Nanobody design against Head Tail Connector Protein

The target was Head Tail Connector Protein from unclassified Caudoviricetes, possibly a single domain of it.

Target sequence: MTNYTDYDFYKNIYKGDMPETDFNKVIVRASYEVQKNIFNRDIKGYEDEVQMATCSVADILLKVEQLENKKDTILSNNNLKSESVGDYSRTFDTLGIDNVNVEISNQKEKIKEKLRRYLLHTGLLYRGV

Starting nanobody, numbered sequentially along the chain: QVQLVESGGGSVQAGGSLRLSCAASGNTSSIKLMGWFRQAPGKEREGVAALHPRYRYAYYADSVKGRFTVSLDNAKNTVYLQMNSLKPEDTALYYCAAKETSFLRGILSPSKYDYWGQGTQVTVSA

The two are predicted to dock like this:
Amino acid sequence: MTNYTDYDFYKNIYKGDMPETDFNKVIVRASYEVQKNIFNRDIKGYEDEVQMATCSVADILLKVEQLENKKDTILSNNNLKSESVGDYSRTFDTLGIDNVNVEISNQKEKIKEKLRRYLLHTGLLYRGV
Amino acid sequence: QVQLVESGGGSVQAGGSLRLSCAASGNTSSIKLMGWFRQAPGKEREGVAALHPRYRYAYYADSVKGRFTVSLDNAKNTVYLQMNSLKPEDTALYYCAAKETSFLRGILSPSKYDYWGQGTQVTVSA
Repeated sequence: MTNYTDYDFYKNIYKGDMPETDFNKVIVRASYEVQKNIFNRDIKGYEDEVQMATCSVADILLKVEQLENKKDTILSNNNLKSESVGDYSRTFDTLGIDNVNVEISNQKEKIKEKLRRYLLHTGLLYRGV
Repeated sequence: QVQLVESGGGSVQAGGSLRLSCAASGNTSSIKLMGWFRQAPGKEREGVAALHPRYRYAYYADSVKGRFTVSLDNAKNTVYLQMNSLKPEDTALYYCAAKETSFLRGILSPSKYDYWGQGTQVTVSA
């Protein structure tokens, strides 16, 4: 799949803050999220809107990736604490996992909000066809 | 269809200035990017400058950066290339080009552009 946008657009038009190395990590997934929500429609005439939407989704997906890495760190610490502290340590780490999962869910809901913000007026999101 | 007509070419001594114009007509609302290209004798066509008119984003080849400026007059559907501090190596046939997509990948690549003008000659004497 060809990406819907590139780092030059992200940096110079969208005015995004992520470094290019991070952008490269998320751009394929961001493009796929947009593609799914527009049902792989032809974007001719709306390339700017689709590129803006894709940039905003890329920012969200980077945040989600960072939160998932945080969760992996918590899980690694659970194994060490379980050997040292028992069930008390496990209980605290479970609450940490739950809080991270809620934040991940909130970020994923923002994807839908951003897509509507950039694309609602284009008709690309219409589900009745 | 889109038609592009360049003007403003000519001869000038090194250090001088010229302003090229590219007037667009036809279905101009479909144009998303405009570019300036040049071809010197015996060389391949190369990108000089490009403009995303909606966001007024301009991109320049390293060889012209700081000397050339691209601008837009929306009322006239005309893009300009202001060329200052001209050098003999700027001598070329200059083309205006337009594309219907706004992707910046290869913004100075001739193969990415859909519509082309006939060209206007710029000659810079030493």

All structures and binding effects here were computed rather than measured, and they may be mistaken.

With His52→Tyr + Thr101→Gly in the first round, the binder was predicted to hold the target less firmly. In CDR2, Tyr52 kept the histidine's hydrogen bond to target Asp48 but lost its packing against target Ile13. In CDR3, Gly101 gave up a faint contact with target Glu47. Binder Tyr55 newly reached target Met52, apparently without making up the difference. The starting design remained the current lead.

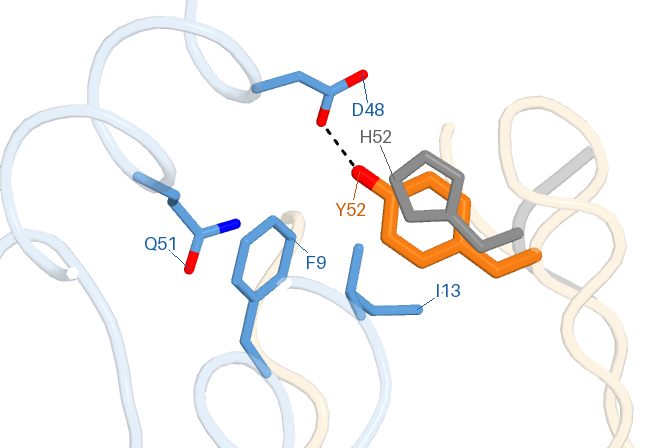
His52→Tyr near target Phe9, Ile13, Asp48 and Gln51, with the old side chain gray, the new one orange and target residues blue. Here and below, any dashes link polar atoms that lie close in one sampled model; the text goes by what most predictions agree on, which may be fewer bonds.

Upon Tyr59→Lys + Thr101→Ser, the complex was predicted to form more readily. Tyr59 in CDR2 had made no lasting contact, whereas lysine formed a salt bridge with target Asp8, which also gained a hydrogen bond from binder Tyr57. Ser101 only grazed target Glu47, as threonine had. The charge pair was a plausible cause, though neither replacement was tested alone. Both entered the current lead.

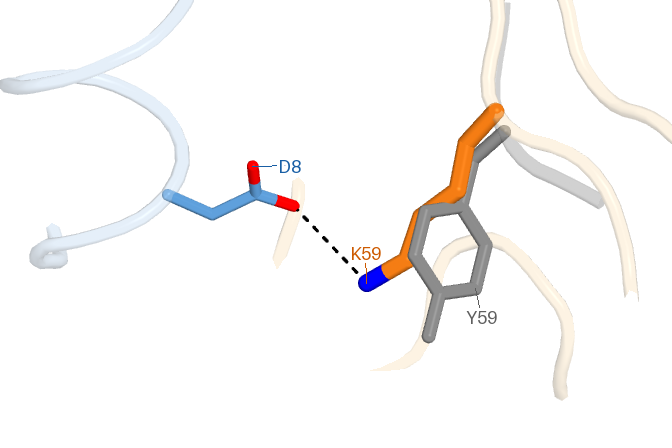
Tyr59→Lys beside target Asp8.

Leu104→Arg, in CDR3, was classed as strongly affinity-reducing in the prediction. Leucine had nestled against target Asp8, Phe9 and Ile13, and with arginine no reliable binding arrangement emerged. A long, charged side chain probably suited this largely hydrophobic patch poorly, despite the acid nearby.

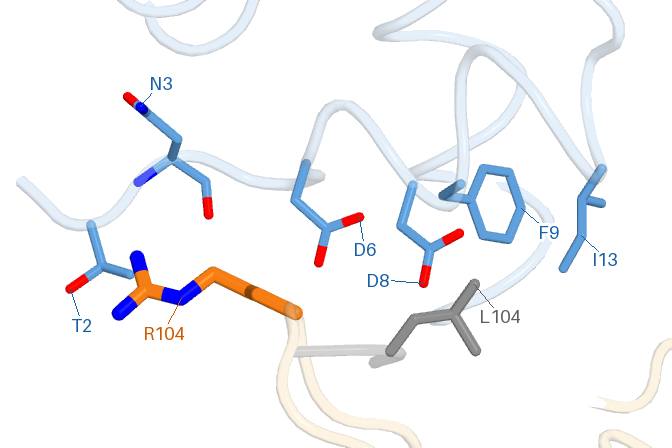
Leu104→Arg laid onto the earlier design's pose, near target Asp6, Asp8, Phe9 and Ile13.

Once Tyr57→Leu + Arg105→Asn was made, the modelled interaction was severely undermined. Leu57 in CDR2 still lay against target Asn12 and Ile13 but had no hydroxyl to bond with target Asp8. In CDR3, the backbone hydrogen bond from Arg105 to target Asp6 dwindled to a slight touch with asparagine. Either loss could have mattered.

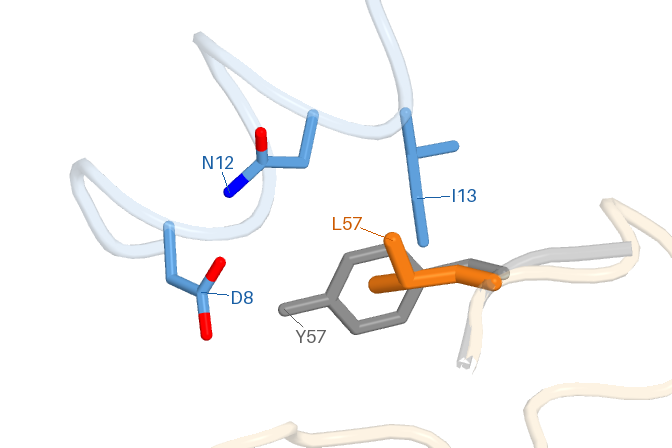
Tyr57→Leu beside target Asp8, Asn12 and Ile13.

Pro53→Ile had the advantage over the current lead in predicted binding and was carried forward. Neither side chain at this CDR2 position made steady contact with the target, but binder Tyr57 gained a hydrogen bond to target Asn12. Removing proline's backbone constraint may have let the loop settle more favorably.

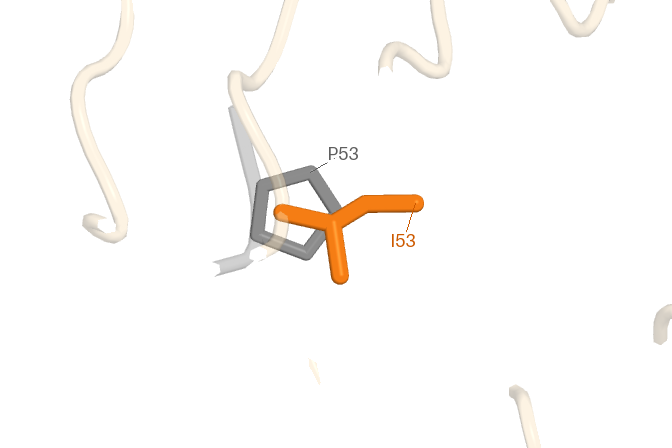
Pro53→Ile, with no target residue close enough to be drawn.

Computed engagement of the target by the Met34→Val variant was essentially unchanged. This CDR1 position had no stable contact with the target as either residue, and the current lead kept methionine.

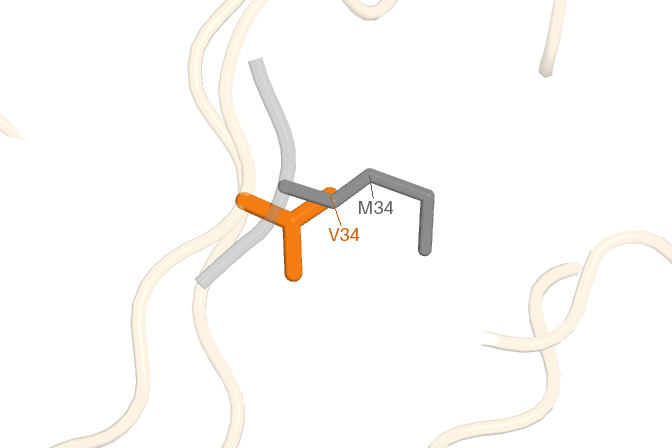
Met34→Val, with no target residue within drawing range.

With Lys99→Arg + Lys112→Glu, the binder was expected to hold the target more firmly, and both replacements joined the current lead. Neither CDR3 position engaged the target steadily before or after, so the contacts did not explain the gain. An effect on loop shape was possible, but the two replacements were never separated.

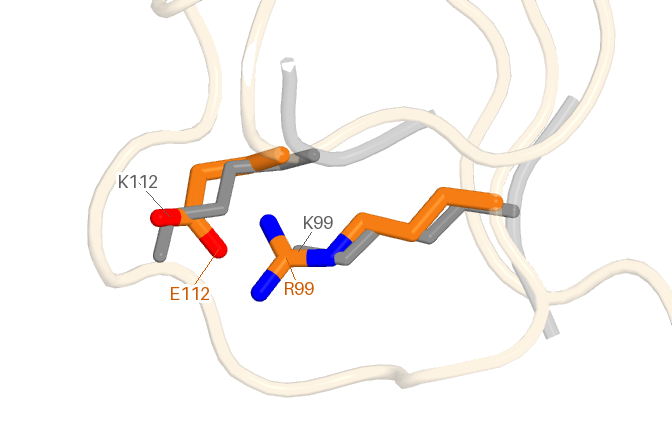
Lys99→Arg + Lys112→Glu, with no target residue near enough to show.

Upon Leu33→Met + Met34→Val, the modelled complex formed about as readily as before. Both CDR1 positions stayed hydrophobic and neither settled against the target. The pair was not kept.

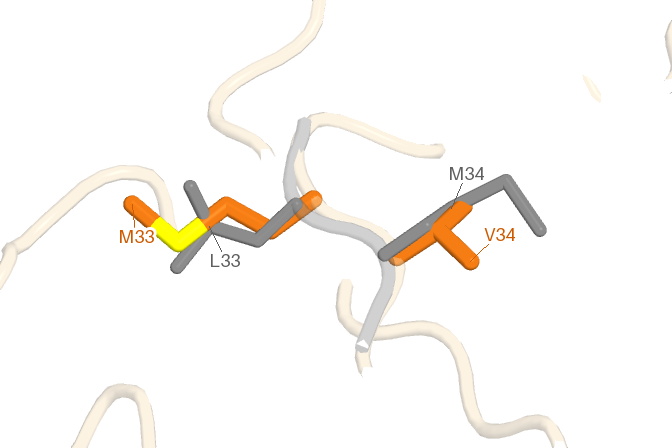
Leu33→Met + Met34→Val, with no target residue close enough to appear.

Arg54→Lys + Ser102→Asn was predicted to be sharply affinity-reducing. Arg54 in CDR2 had formed salt bridges with target Asp48 and Glu49, while lysine bridged only Glu49 and rested against Asp48. Ser102 in CDR3 had hydrogen-bonded to the side chain and backbone of target Asp48 and, through its own backbone, to target Gln51. The larger asparagine still bonded to both residues but traded the Asp48 backbone for that of Glu47.

Elsewhere, binder Lys32 paired with target Glu47, and binder Tyr55 reached target Phe9 and Met52. However, binder Tyr57 lost its hold on target Asp8 and its bond to Asn12. This suggested a shifted interface whose new contacts were worth less than the old ones.

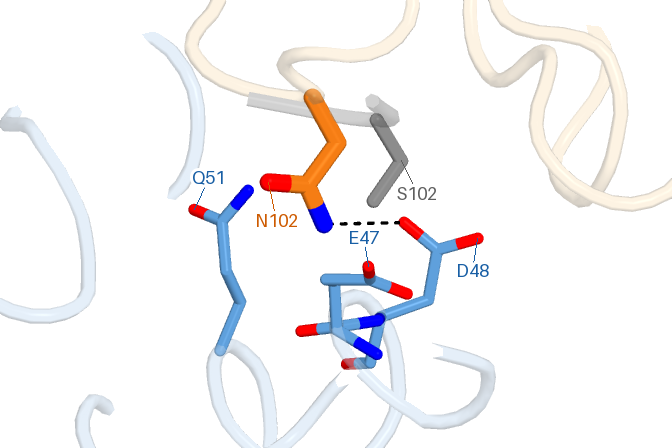
Ser102→Asn beside target Glu47, Asp48 and Gln51.

Once Tyr57→Ile + Leu104→Pro was made, the predicted interaction was badly weakened, and the binder could no longer be placed with confidence. The original residues had together covered target Asp8, Phe9, Asn12 and Ile13. Isoleucine lacked tyrosine's hydroxyl, and proline lacked leucine's reach while constraining the backbone, so either could have been responsible.

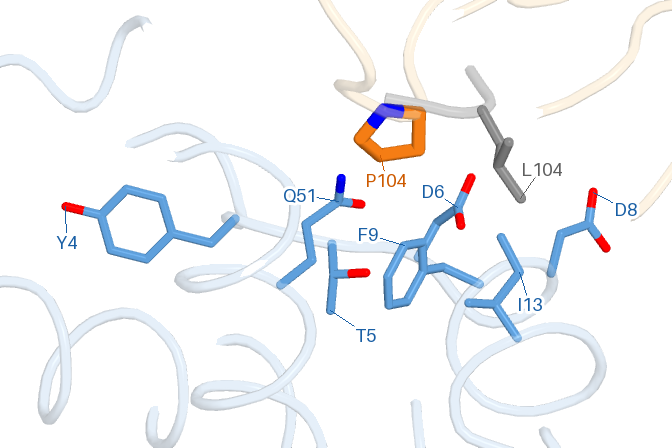
Leu104→Pro near target Asp6, Asp8, Phe9, Ile13 and Gln51.

Met34→Val, tried again on the updated current lead, gave a near tie in computed binding. The position still had no lasting contact with the target, and methionine stayed.

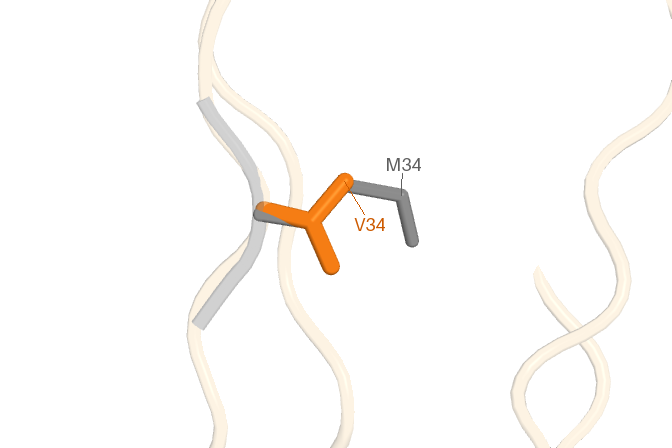
Met34→Val, with no target residue near enough to be shown.

Predicted engagement of the target by the Leu104→Lys variant waned steeply. Leucine's packing against target Asp8, Phe9 and Ile13 gave way to an uncertain binding arrangement. As with arginine, the likely difficulty was a charge where the target offered mostly nonpolar surface.

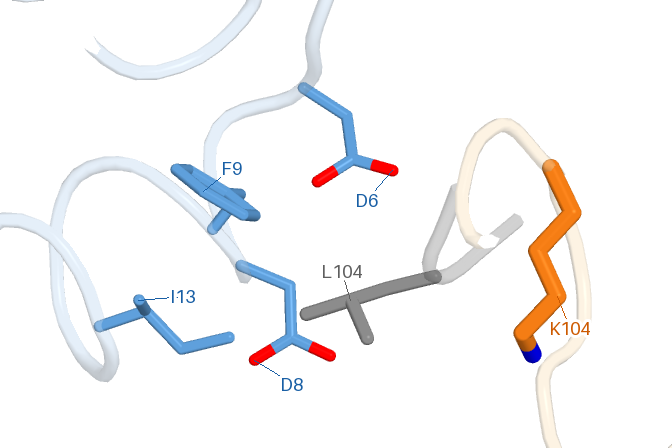
Leu104→Lys laid onto the earlier design's pose, near target Asp6, Asp8, Phe9 and Ile13.

With Tyr57→Asp, the binder was modelled as holding the target far less firmly. Tyrosine had hydrogen-bonded to target Asp8 and Asn12 and packed against both of them and Ile13. Aspartate retained only the Ile13 contact, and its charge may have been repelled by Asp8. This round isolated position 57 and, consistent with the leucine and isoleucine variants, suggested that a long ring with a polar tip mattered there.

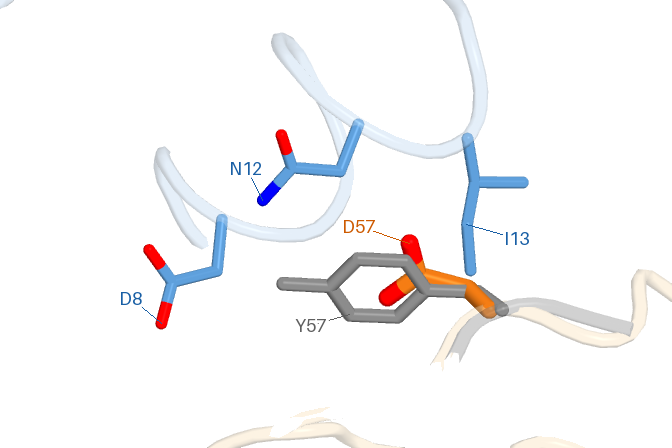
Tyr57→Asp beside target Asp8, Asn12 and Ile13.

Upon Ser102→Gln + Phe103→Leu, the complex was predicted to form much less readily, and no dependable model of it emerged. Ser102 had bonded to target Asp48 and Gln51, while its CDR3 neighbor Phe103 had lain across target Ile43, Glu47 and Gln51. Glutamine may have been too long for the serine site, or leucine too small to stand in for the ring.

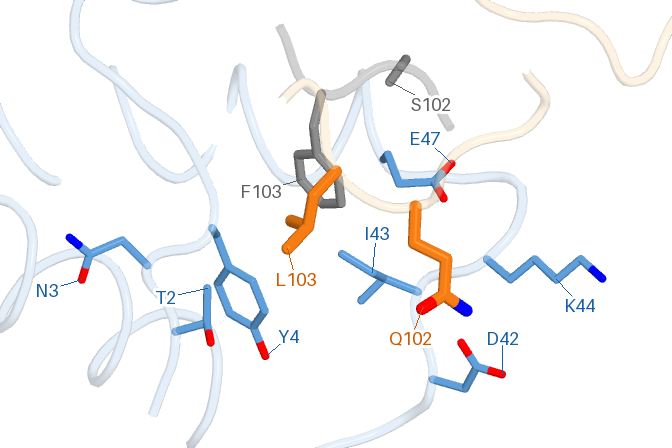
Ser102→Gln + Phe103→Leu laid onto the earlier design's pose, near target Tyr4, Ile43, Lys44 and Glu47.

Arg54→Glu + Arg105→Thr was classed as affinity-reducing in the prediction. Glu54 lost both salt bridges to target Asp48 and Glu49 and merely brushed Asp48, as might be expected of an acid facing acids. Binder Ser102 also lost its bond to the Asp48 backbone. Thr105 kept the backbone hydrogen bond to target Asp6 and added another, which made position 54 the likelier cause, although it was not isolated.

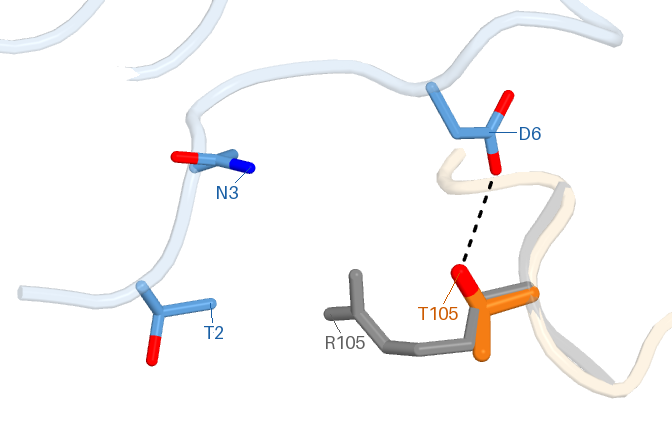
Arg105→Thr near target Thr2, Asn3 and Asp6.

Once Leu33→Met was made alone, the modelled interaction was preserved at about the strength of the current lead. Neither residue touched the target consistently. The backbone of binder Ser102 gained a hydrogen bond to target Glu47 without evident benefit, and leucine was retained.

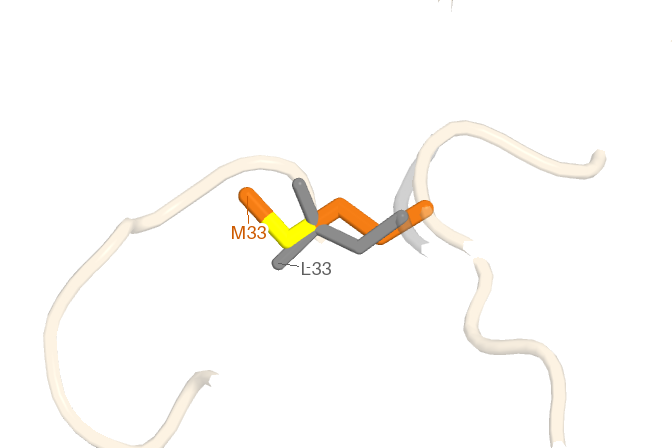
Leu33→Met, with no target residue close enough to be drawn.

Leu104→Tyr against the current lead left a large predicted binding advantage with the lead. Tyrosine kept leucine's contacts with target Asp8, Phe9 and Ile13, reached target Asp6, and made a backbone hydrogen bond to target Gln51. Binder Phe103 and Arg105 also picked up target Tyr4 and Thr2, respectively. These contacts did not explain the drop, though a bulky ring with a polar tip may have fitted the site less comfortably than leucine.

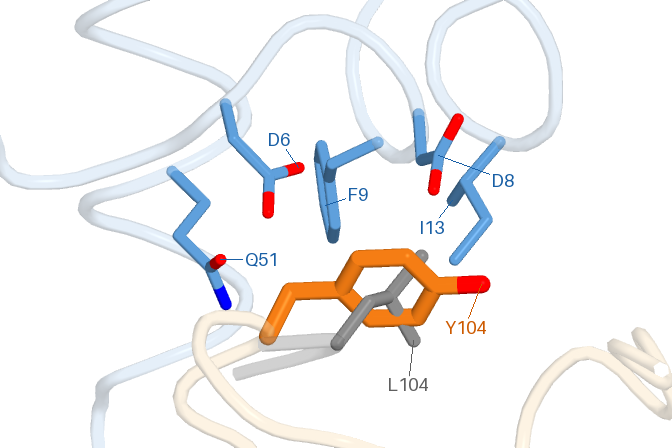
Leu104→Tyr among target Asp6, Asp8, Phe9, Ile13 and Gln51.

The best design overall carried Pro53→Ile + Tyr59→Lys + Lys99→Arg + Thr101→Ser + Lys112→Glu. It was predicted to bind far better than the starting nanobody, with a confidently modelled interface.

Final sequence: QVQLVESGGGSVQAGGSLRLSCAASGNTSSIKLMGWFRQAPGKEREGVAALHIRYRYAKYADSVKGRFTVSLDNAKNTVYLQMNSLKPEDTALYYCAARESSFLRGILSPSEYDYWGQGTQVTVSA

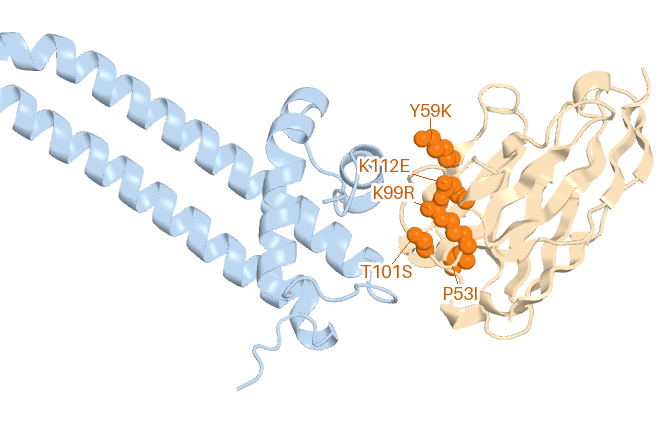
The whole final complex, with the target pale blue, the binder pale orange and side chains that differ from the start as orange spheres.

The predictions favored a binder whose CDR2 and CDR3 spanned two helical patches on the target. At target Asp8, Phe9, Asn12 and Ile13, they favored a compact hydrophobic leucine at binder position 104, a tyrosine at 57 that could both pack and hydrogen-bond, and a positive lysine at 59. At the acidic stretch from target Glu47 to Gln51, the preferred residues were arginine at 54, a small hydrogen-bonding serine at 102 and phenylalanine at 103, although replacements at those positions were only tested in pairs. Binder His52 and Tyr55 linked the patches through target Ile13 and Asp48, and the backbone at binder position 105 held target Asp6.

The predictions most clearly disfavored positive charge or a bulky tyrosine at binder position 104, and a short acid at 57. Paired replacements also argued for caution with an acid at 54, larger side chains at 102, and loss of the ring at 57 or 103. Hydrophobic swaps at 33 and 34 made little predicted difference, whereas some replacements without direct contact in CDR2 and CDR3 helped. Additional contacts alone were a poor guide to predicted binding.